Researcher: The target is UPF0250 protein AMJ58_02220, from unclassified Gammaproteobacteria.

Target sequence: MSGHDDLFEFPCEFPIKVMGHDTEAFRSLTLAIVERHAGPLPATRISQRSSSRGRFLSMTYTITAQSRDQLDDIYRELSASGVVLVAL

Starting nanobody, numbered sequentially along the chain: QVQLQESGGGLVQAGGSLRLSCAASGTLRRVLHMGWYRQAPGKEREFVAAINFLGFLFYADSVKGRFTISRDNAKNTVYLQMNSLKPEDTAVYYCAVTILGKGSSDSDEYWGQGTQVTVSS

Structure prediction before any mutation:
Amino acid sequence: MSGHDDLFEFPCEFPIKVMGHDTEAFRSLTLAIVERHAGPLPATRISQRSSSRGRFLSMTYTITAQSRDQLDDIYRELSASGVVLVAL
Amino acid sequence: QVQLQESGGGLVQAGGSLRLSCAASGTLRRVLHMGWYRQAPGKEREFVAAINFLGFLFYADSVKGRFTISRDNAKNTVYLQMNSLKPEDTAVYYCAVTILGKGSSDSDEYWGQGTQVTVSS
């Protein structure tokens, strides 16, 4: 949907959404990955939502994305973490 | 501002294949991701597959190896190729697009009306 029509201009506010099982490892590792690339995030840039059954957790980390390469690196690490079922 | 039109659902025997299409029209700027969700009777809507603006592909564990998501940027269309279908794949399949909204942390979600997939044994 965005190949030759990519309209993202950097820097921009970008909401990184990850989903996984609701575990401390999921919460701590996903935050650590994002902060390693984007710097510390205040609580106002972190939100969460659980499923109606409480088995899954969605975390949204809103960063000021500096480049496509930065986002590529974040998504690659999230995907490789072993705790992320979906990264959107 | 975004309209989604799904097609390709139907009745198929177990082991068969279907290809779903989702054509997006309207204002398609700053699309974060596009994907497929499904809902069987009496169950919560569940994630199936998605492709984000960077080209990363994501699949639910239950469909890995059987389903393939792809896109055609020229047509603003995303596809779901469903192979080796099982009766438990029976559901209404929804296309969804998420676009970065006006606010710094906002996003807008647009959903199709859904297409029925029924897999008979």

Modeller: All structures and outcomes here are computed predictions, and none is confirmed by experiment.

Researcher: What happens with S104T and S105A in the binder's CDR3?

Modeller: Predicted binding is essentially unchanged, so the starting design remains the current lead. Binder S104 rests against target E13, whereas threonine only brushes E13, P15 and T62. Alanine at 105 loses a faint touch on target T62. These small side chains seem to contribute little.

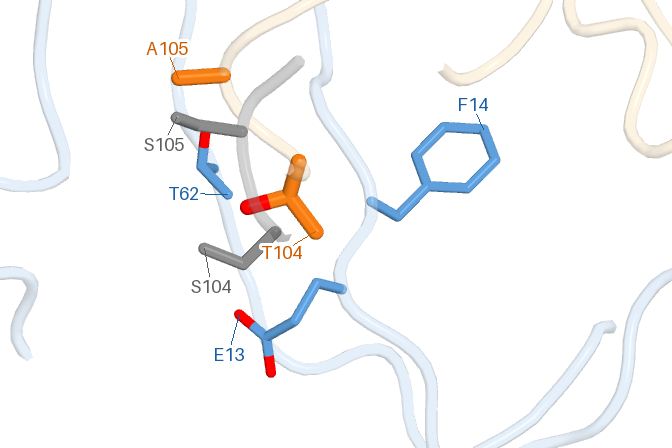
Binder changes S104T and S105A near target E13, F14 and T62, with old side chains gray, new ones orange and target residues blue. The close-ups each come from a single predicted structure, whose polar contacts are dashed; a bond that most other predictions lack is treated as absent in the text.

Researcher: How about R29W in CDR1 with L54M in CDR2?

Modeller: This design underperforms in silico and is dropped. Tryptophan loses the contact that R29 makes with target L7. Methionine keeps target R68, L71 and D72 but lets go of Y75, so branched leucine may fit this helical surface better. Either loss could be responsible.

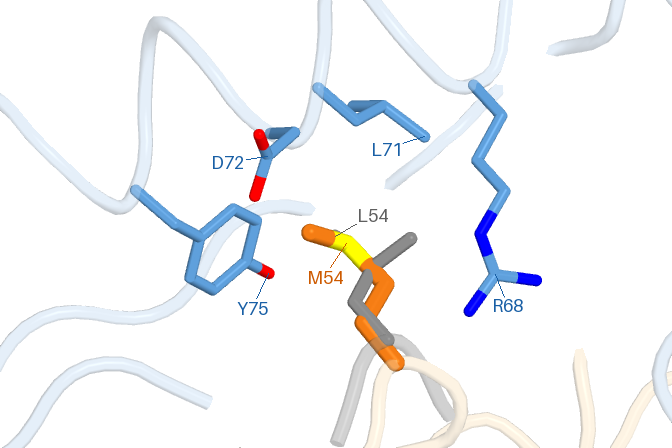
L54M beside target R68, L71, D72 and Y75.

Researcher: And L32I in CDR1 with N52I in CDR2?

Modeller: The pair is predicted to improve binding and becomes the current lead. I32 holds target F14 and P15 while giving up F8. Polar N52 only skims target Y75 and A87, but isoleucine nestles against Y75 and L88, and binder F58 also gains target S79. A nonpolar side chain plausibly suits that greasy spot, though the two changes share the credit.

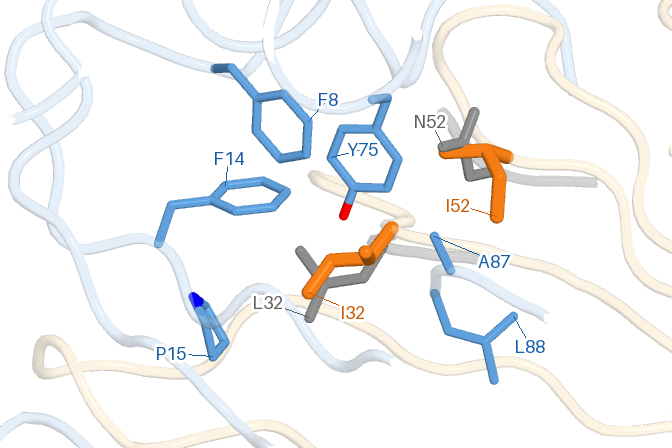
L32I and N52I among target F8, F14, P15, Y75, A87 and L88.

Researcher: What do V31L in CDR1 and F58R in CDR2 do?

Modeller: They are predicted to impair binding severely, and neither is kept. L31 trades valine's contact with target H4 for a graze of F8. R58 hydrogen-bonds to target S79 and the A87 backbone and lies against V86 and L88, but binder L54 and F56 both lose target Y75. The new bonds may not compensate for putting a charge on a largely nonpolar patch.

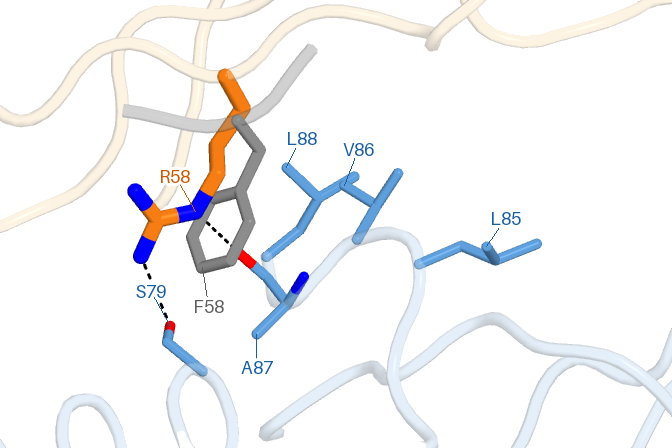
F58R with target S79, L85, V86, A87 and L88.

Researcher: What about A50I and F58W, both in CDR2?

Modeller: Predicted binding diminishes, so the current lead stays. I50 sits more firmly on target L88 than alanine does. Tryptophan keeps target S79, V86 and A87, adds V84 and L85, and hydrogen-bonds to the A87 backbone. These richer contacts don't explain the decline.

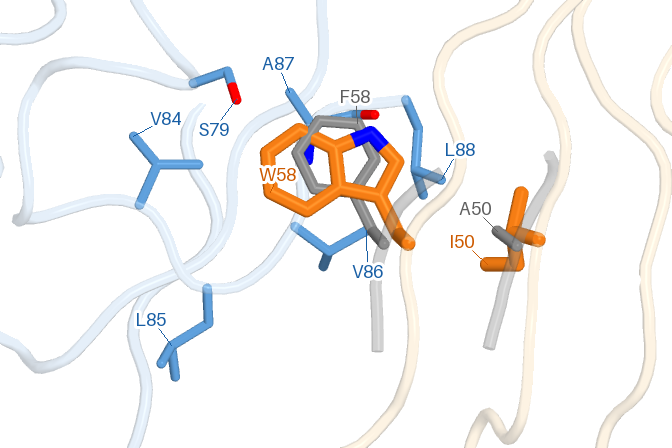
F58W and A50I near target S79 and the stretch from V84 to L88.

Researcher: Does M34R in CDR1 with S104T make a difference?

Modeller: Hardly any in silico, and the pair is set aside. Neither methionine nor arginine at binder position 34 engages the target steadily, and T104 loses only a light touch on target E13.

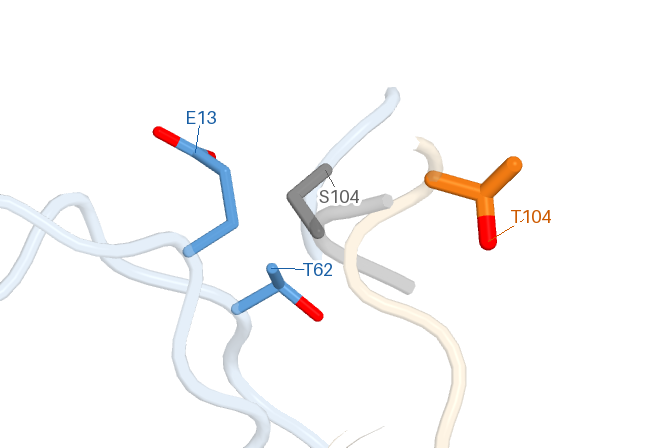
S104T near target E13 and T62.

Researcher: How do F53Y and F58I in CDR2 fare?

Modeller: They underperform badly in silico and are discarded. Y53 keeps target F8 and F14, exchanging D5 for L71. I58 loses target S79 and V86 and scarcely reaches A87. Binder L54 also loses target L71, and binder F56 loses Y75 and R76. Removing the broad ring at 58 may loosen the whole loop, although the added hydroxyl at 53 could contribute.

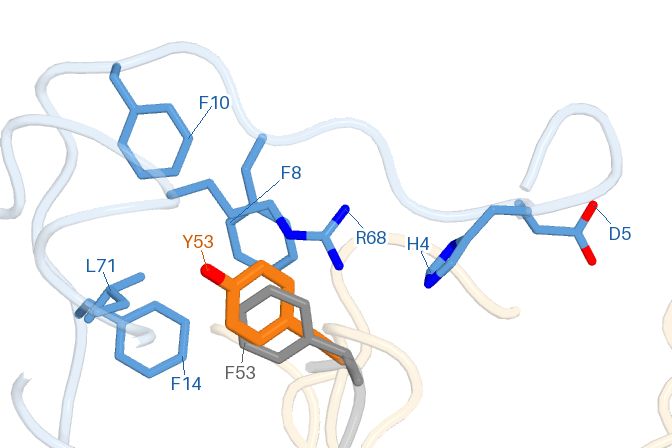
F53Y among target residues including D5, F8, F14 and L71.

Researcher: And L28V in CDR1 with L100A in CDR3?

Modeller: These changes are predicted to diminish binding, so they aren't carried forward. Binder position 28 only skirts the target's N-terminal stretch either way. L100 lies against target F8 and P15, while alanine merely grazes F8 and E13. Losing that nonpolar cover is the likelier cause.

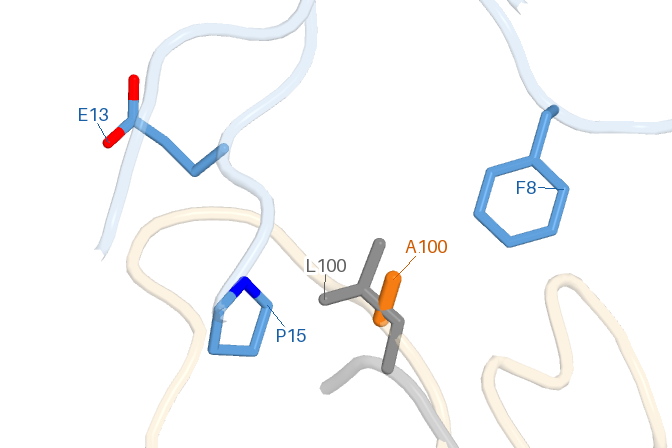
L100A beside target F8, E13 and P15.

Researcher: What comes of I32F with L54W?

Modeller: The design falls far below the current lead in silico and is dropped. F32 keeps target F14 but swaps P15 for L88. W54 keeps target R68, L71 and Y75, adds F14 and hydrogen-bonds to D72. Farther away, binder E44 shifts from target S52 to R53, and binder E109 forms a salt bridge with target K17. The bulky rings may push the nanobody into a poorer position despite the new contacts.

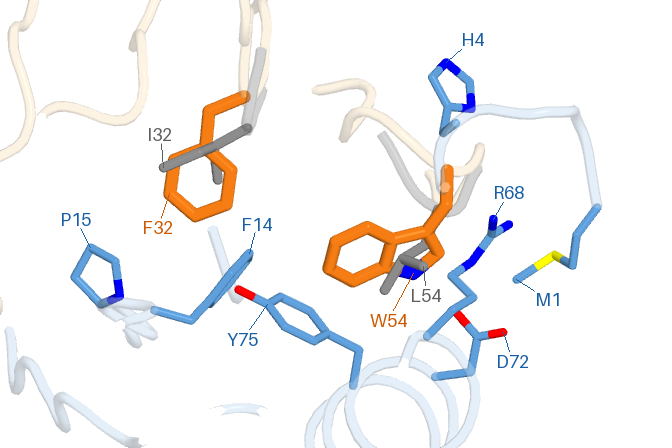
L54W and I32F with target residues including F14, P15, R68, D72 and Y75.

Researcher: What about R29S and R30G in CDR1?

Modeller: Together they are predicted to impair binding, and both arginines stay. R29 leans on target L7, and R30 on L7 and F8, whereas the replacements make only glancing contact. Binder E44 also loses target S52. Arginine's long carbon stem probably helps cover these nonpolar residues, and glycine may also make the loop floppier.

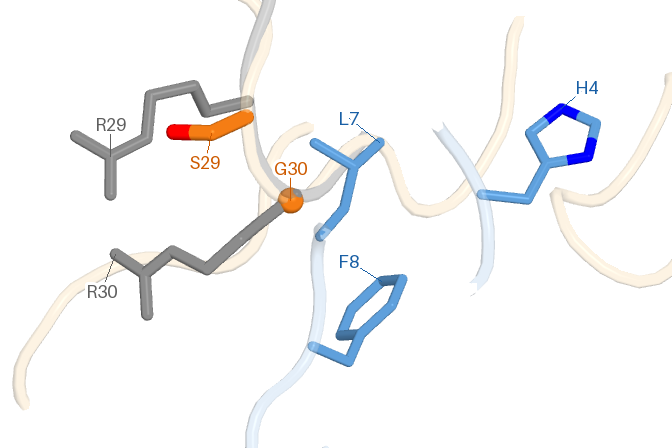
R30G and R29S near target H4, L7 and F8.

Researcher: How does H33R in CDR1 do with S104Y?

Modeller: It underperforms drastically in silico, and the current lead stands. Before the changes, binder H33 rests on target L88 and S104 brushes target E13. Afterwards the binder's placement is too uncertain to read contacts from, so the cause is unresolved.

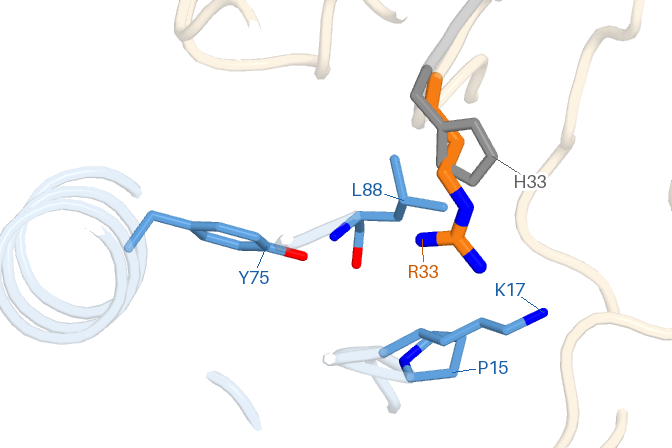
H33R with target P15, K17, Y75 and L88.

Researcher: And F56L in CDR2 with L100P?

Modeller: The pair is predicted to diminish binding sharply and is left behind. F56 spans target D72, Y75 and R76, but leucine only just reaches Y75. Proline, like alanine before it, loses the firm contact of L100 with target F8 and P15, and it also restricts the backbone. Weakening both patches together could explain the large drop.

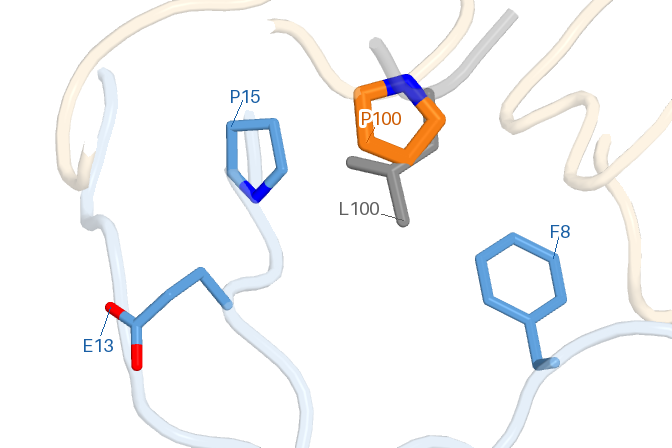
L100P beside target F8, E13 and P15.

Researcher: What do S104T and S105A do on the current lead?

Modeller: Predicted binding again holds level, so they aren't adopted. Binder position 104 brushes target E13 either way, and A105 adds faint touches on E13 and P15 to the one on T62. Such light contacts appear to count for little.

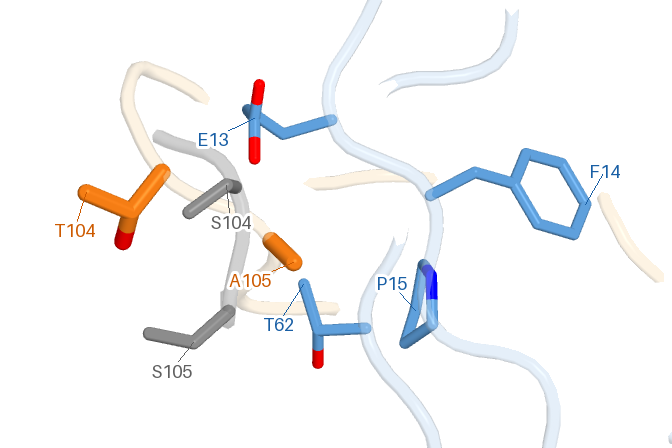
S105A and S104T near target E13, F14, P15 and T62.

Researcher: How about R29K with S104T?

Modeller: This design performs about the same in silico, and the current lead is retained. Lysine loses the contact with target L7, while T104 still skims target E13. That suggests R29's contact is dispensable, and points more toward L54M and R30G in the earlier pairs that changed position 29.

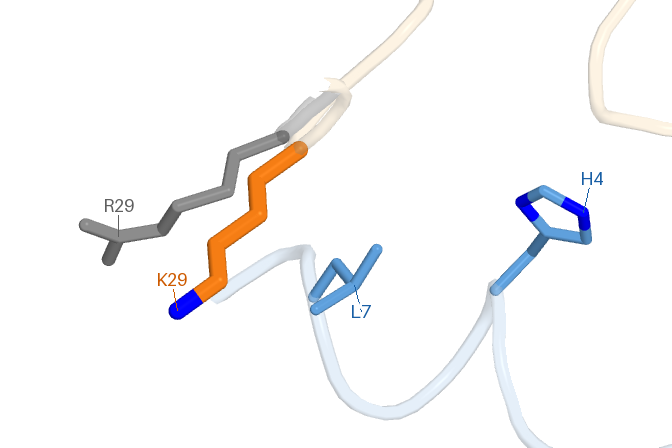
R29K near target H4 and L7.

Researcher: What happens with R30V and S104D?

Modeller: A large impairment of binding is predicted, so both are dropped. Valine preserves the contacts with target L7 and F8, D104 loses its light touch on target E13, and binder E44 loses target S52. These shifts hardly explain so large an effect. Both changes make the binder more negative near an acidic part of the target, so repulsion is one possibility.

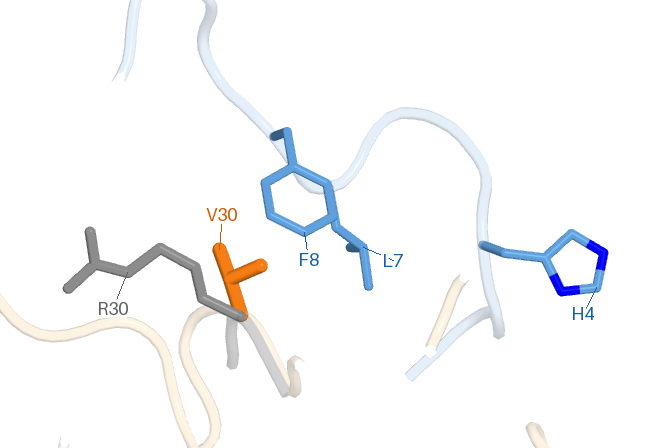
R30V with target H4, L7 and F8.

Researcher: And G101R with S107T, both in CDR3?

Modeller: This design outperforms the current lead in silico and takes its place. Binder position 101 has no stable target contact before or after, and T107 gains just a light touch on target P15. Contacts don't account for the gain. Replacing glycine might steady the loop, or the positive charge might suit the acidic target.

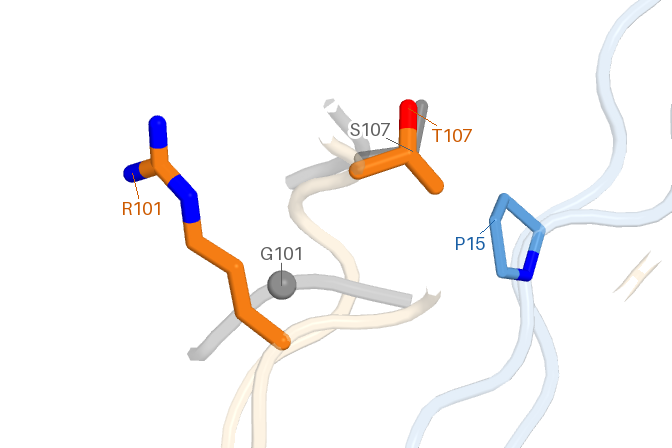
S107T and G101R with target P15.

Researcher: What does M34R do alongside S105A?

Modeller: Predicted binding stays much the same, and neither change is kept. Binder position 34 still makes no lasting target contact. S105 now rests on target E13, and alanine keeps that while adding P15. Binder L100 also picks up target F14, without evident benefit.

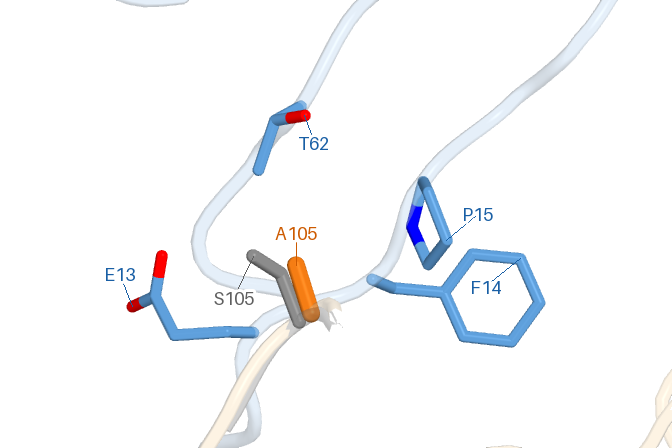
S105A beside target E13, F14, P15 and T62.

Researcher: How do F56M and L57T in CDR2 fare?

Modeller: They are predicted to boost binding, giving a new current lead. Methionine keeps target Y75 and R76 but releases D72, and target L71 passes from binder L54 to F53. Position 57 doesn't engage the target either way. Flexible, unbranched methionine may follow the helix where leucine fell short, or threonine may suit the binder's own structure. The pair doesn't separate these possibilities.

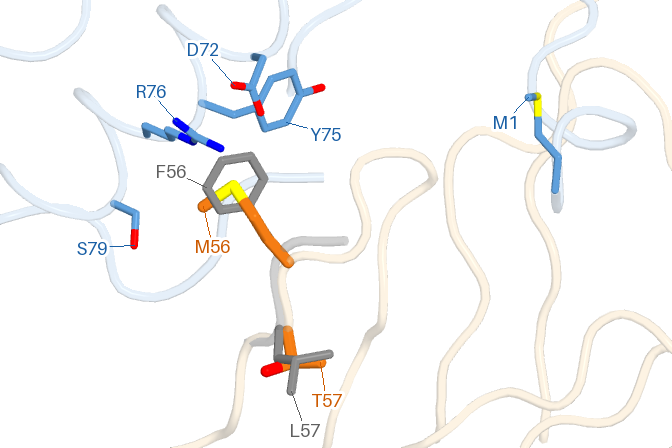
F56M and L57T near target residues including D72, Y75, R76 and S79.

Researcher: And R30K with F58V?

Modeller: Predicted binding is greatly impaired, and the current lead holds. Lysine keeps the contact with target F8, but V58 retains only target V86, losing S79 and A87. The backbone hydrogen bond to target R68 moves from binder F53 to L54. As with isoleucine, a small branched side chain at 58 probably covers too little surface.

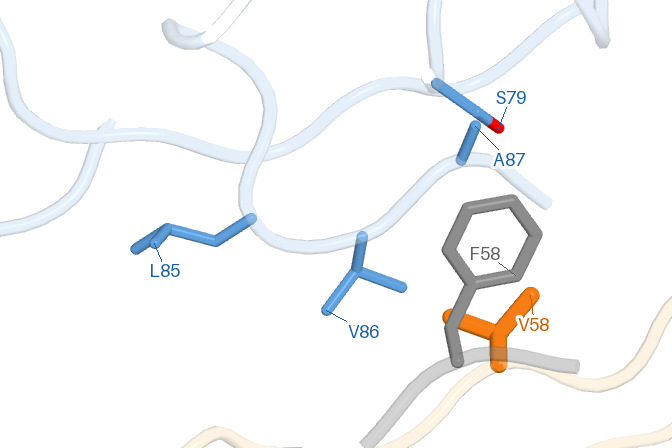
F58V with target S79, L85, V86 and A87.

Researcher: Which design is best overall?

Modeller: The one carrying L32I, N52I, F56M, L57T, G101R and S107T. It far outperforms the starting design in silico, and its interface is predicted with confidence.

Final sequence: QVQLQESGGGLVQAGGSLRLSCAASGTLRRVIHMGWYRQAPGKEREFVAAIIFLGMTFYADSVKGRFTISRDNAKNTVYLQMNSLKPEDTAVYYCAVTILRKGSSDTDEYWGQGTQVTVSS

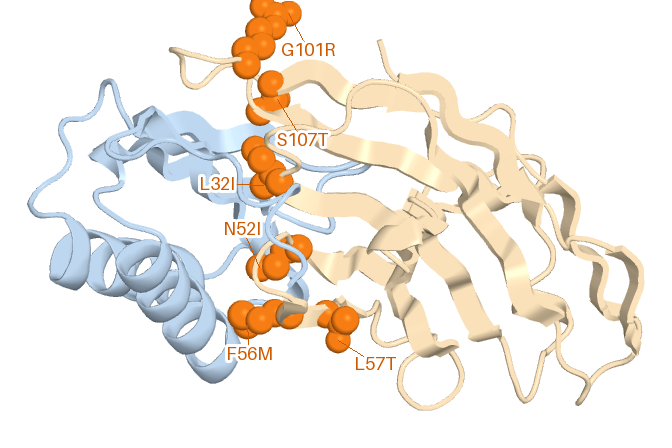
The final complex, with the target pale blue, the binder pale orange and side chains that differ from the start as orange spheres.

Researcher: What does this target want from a binder?

Modeller: The predictions favor close-fitting, mostly nonpolar side chains, especially in CDR2. Binder I52 meets target Y75 and L88, and F53 covers target F8, F14 and L71. Binder L54 and M56 lie along the target helix from R68 to R76, while F58 spans target S79, V86 and A87. Every design replacing that phenylalanine does worse, though always with a second change.

Around target F8, F14 and P15, they favor arginine at binder position 30 and medium-sized aliphatic residues at 32 and 100. Binder H33 and framework F47 cover target L88 and V86, and framework E44 hydrogen-bonds to target S52. Positions 104 and 105 tolerate small neutral swaps.

They disfavor shrinking binder positions 58 or 100, putting bulky rings at 32 and 54 together, and possibly adding negative charge near target E13. Extra contacts alone don't reliably improve predicted binding.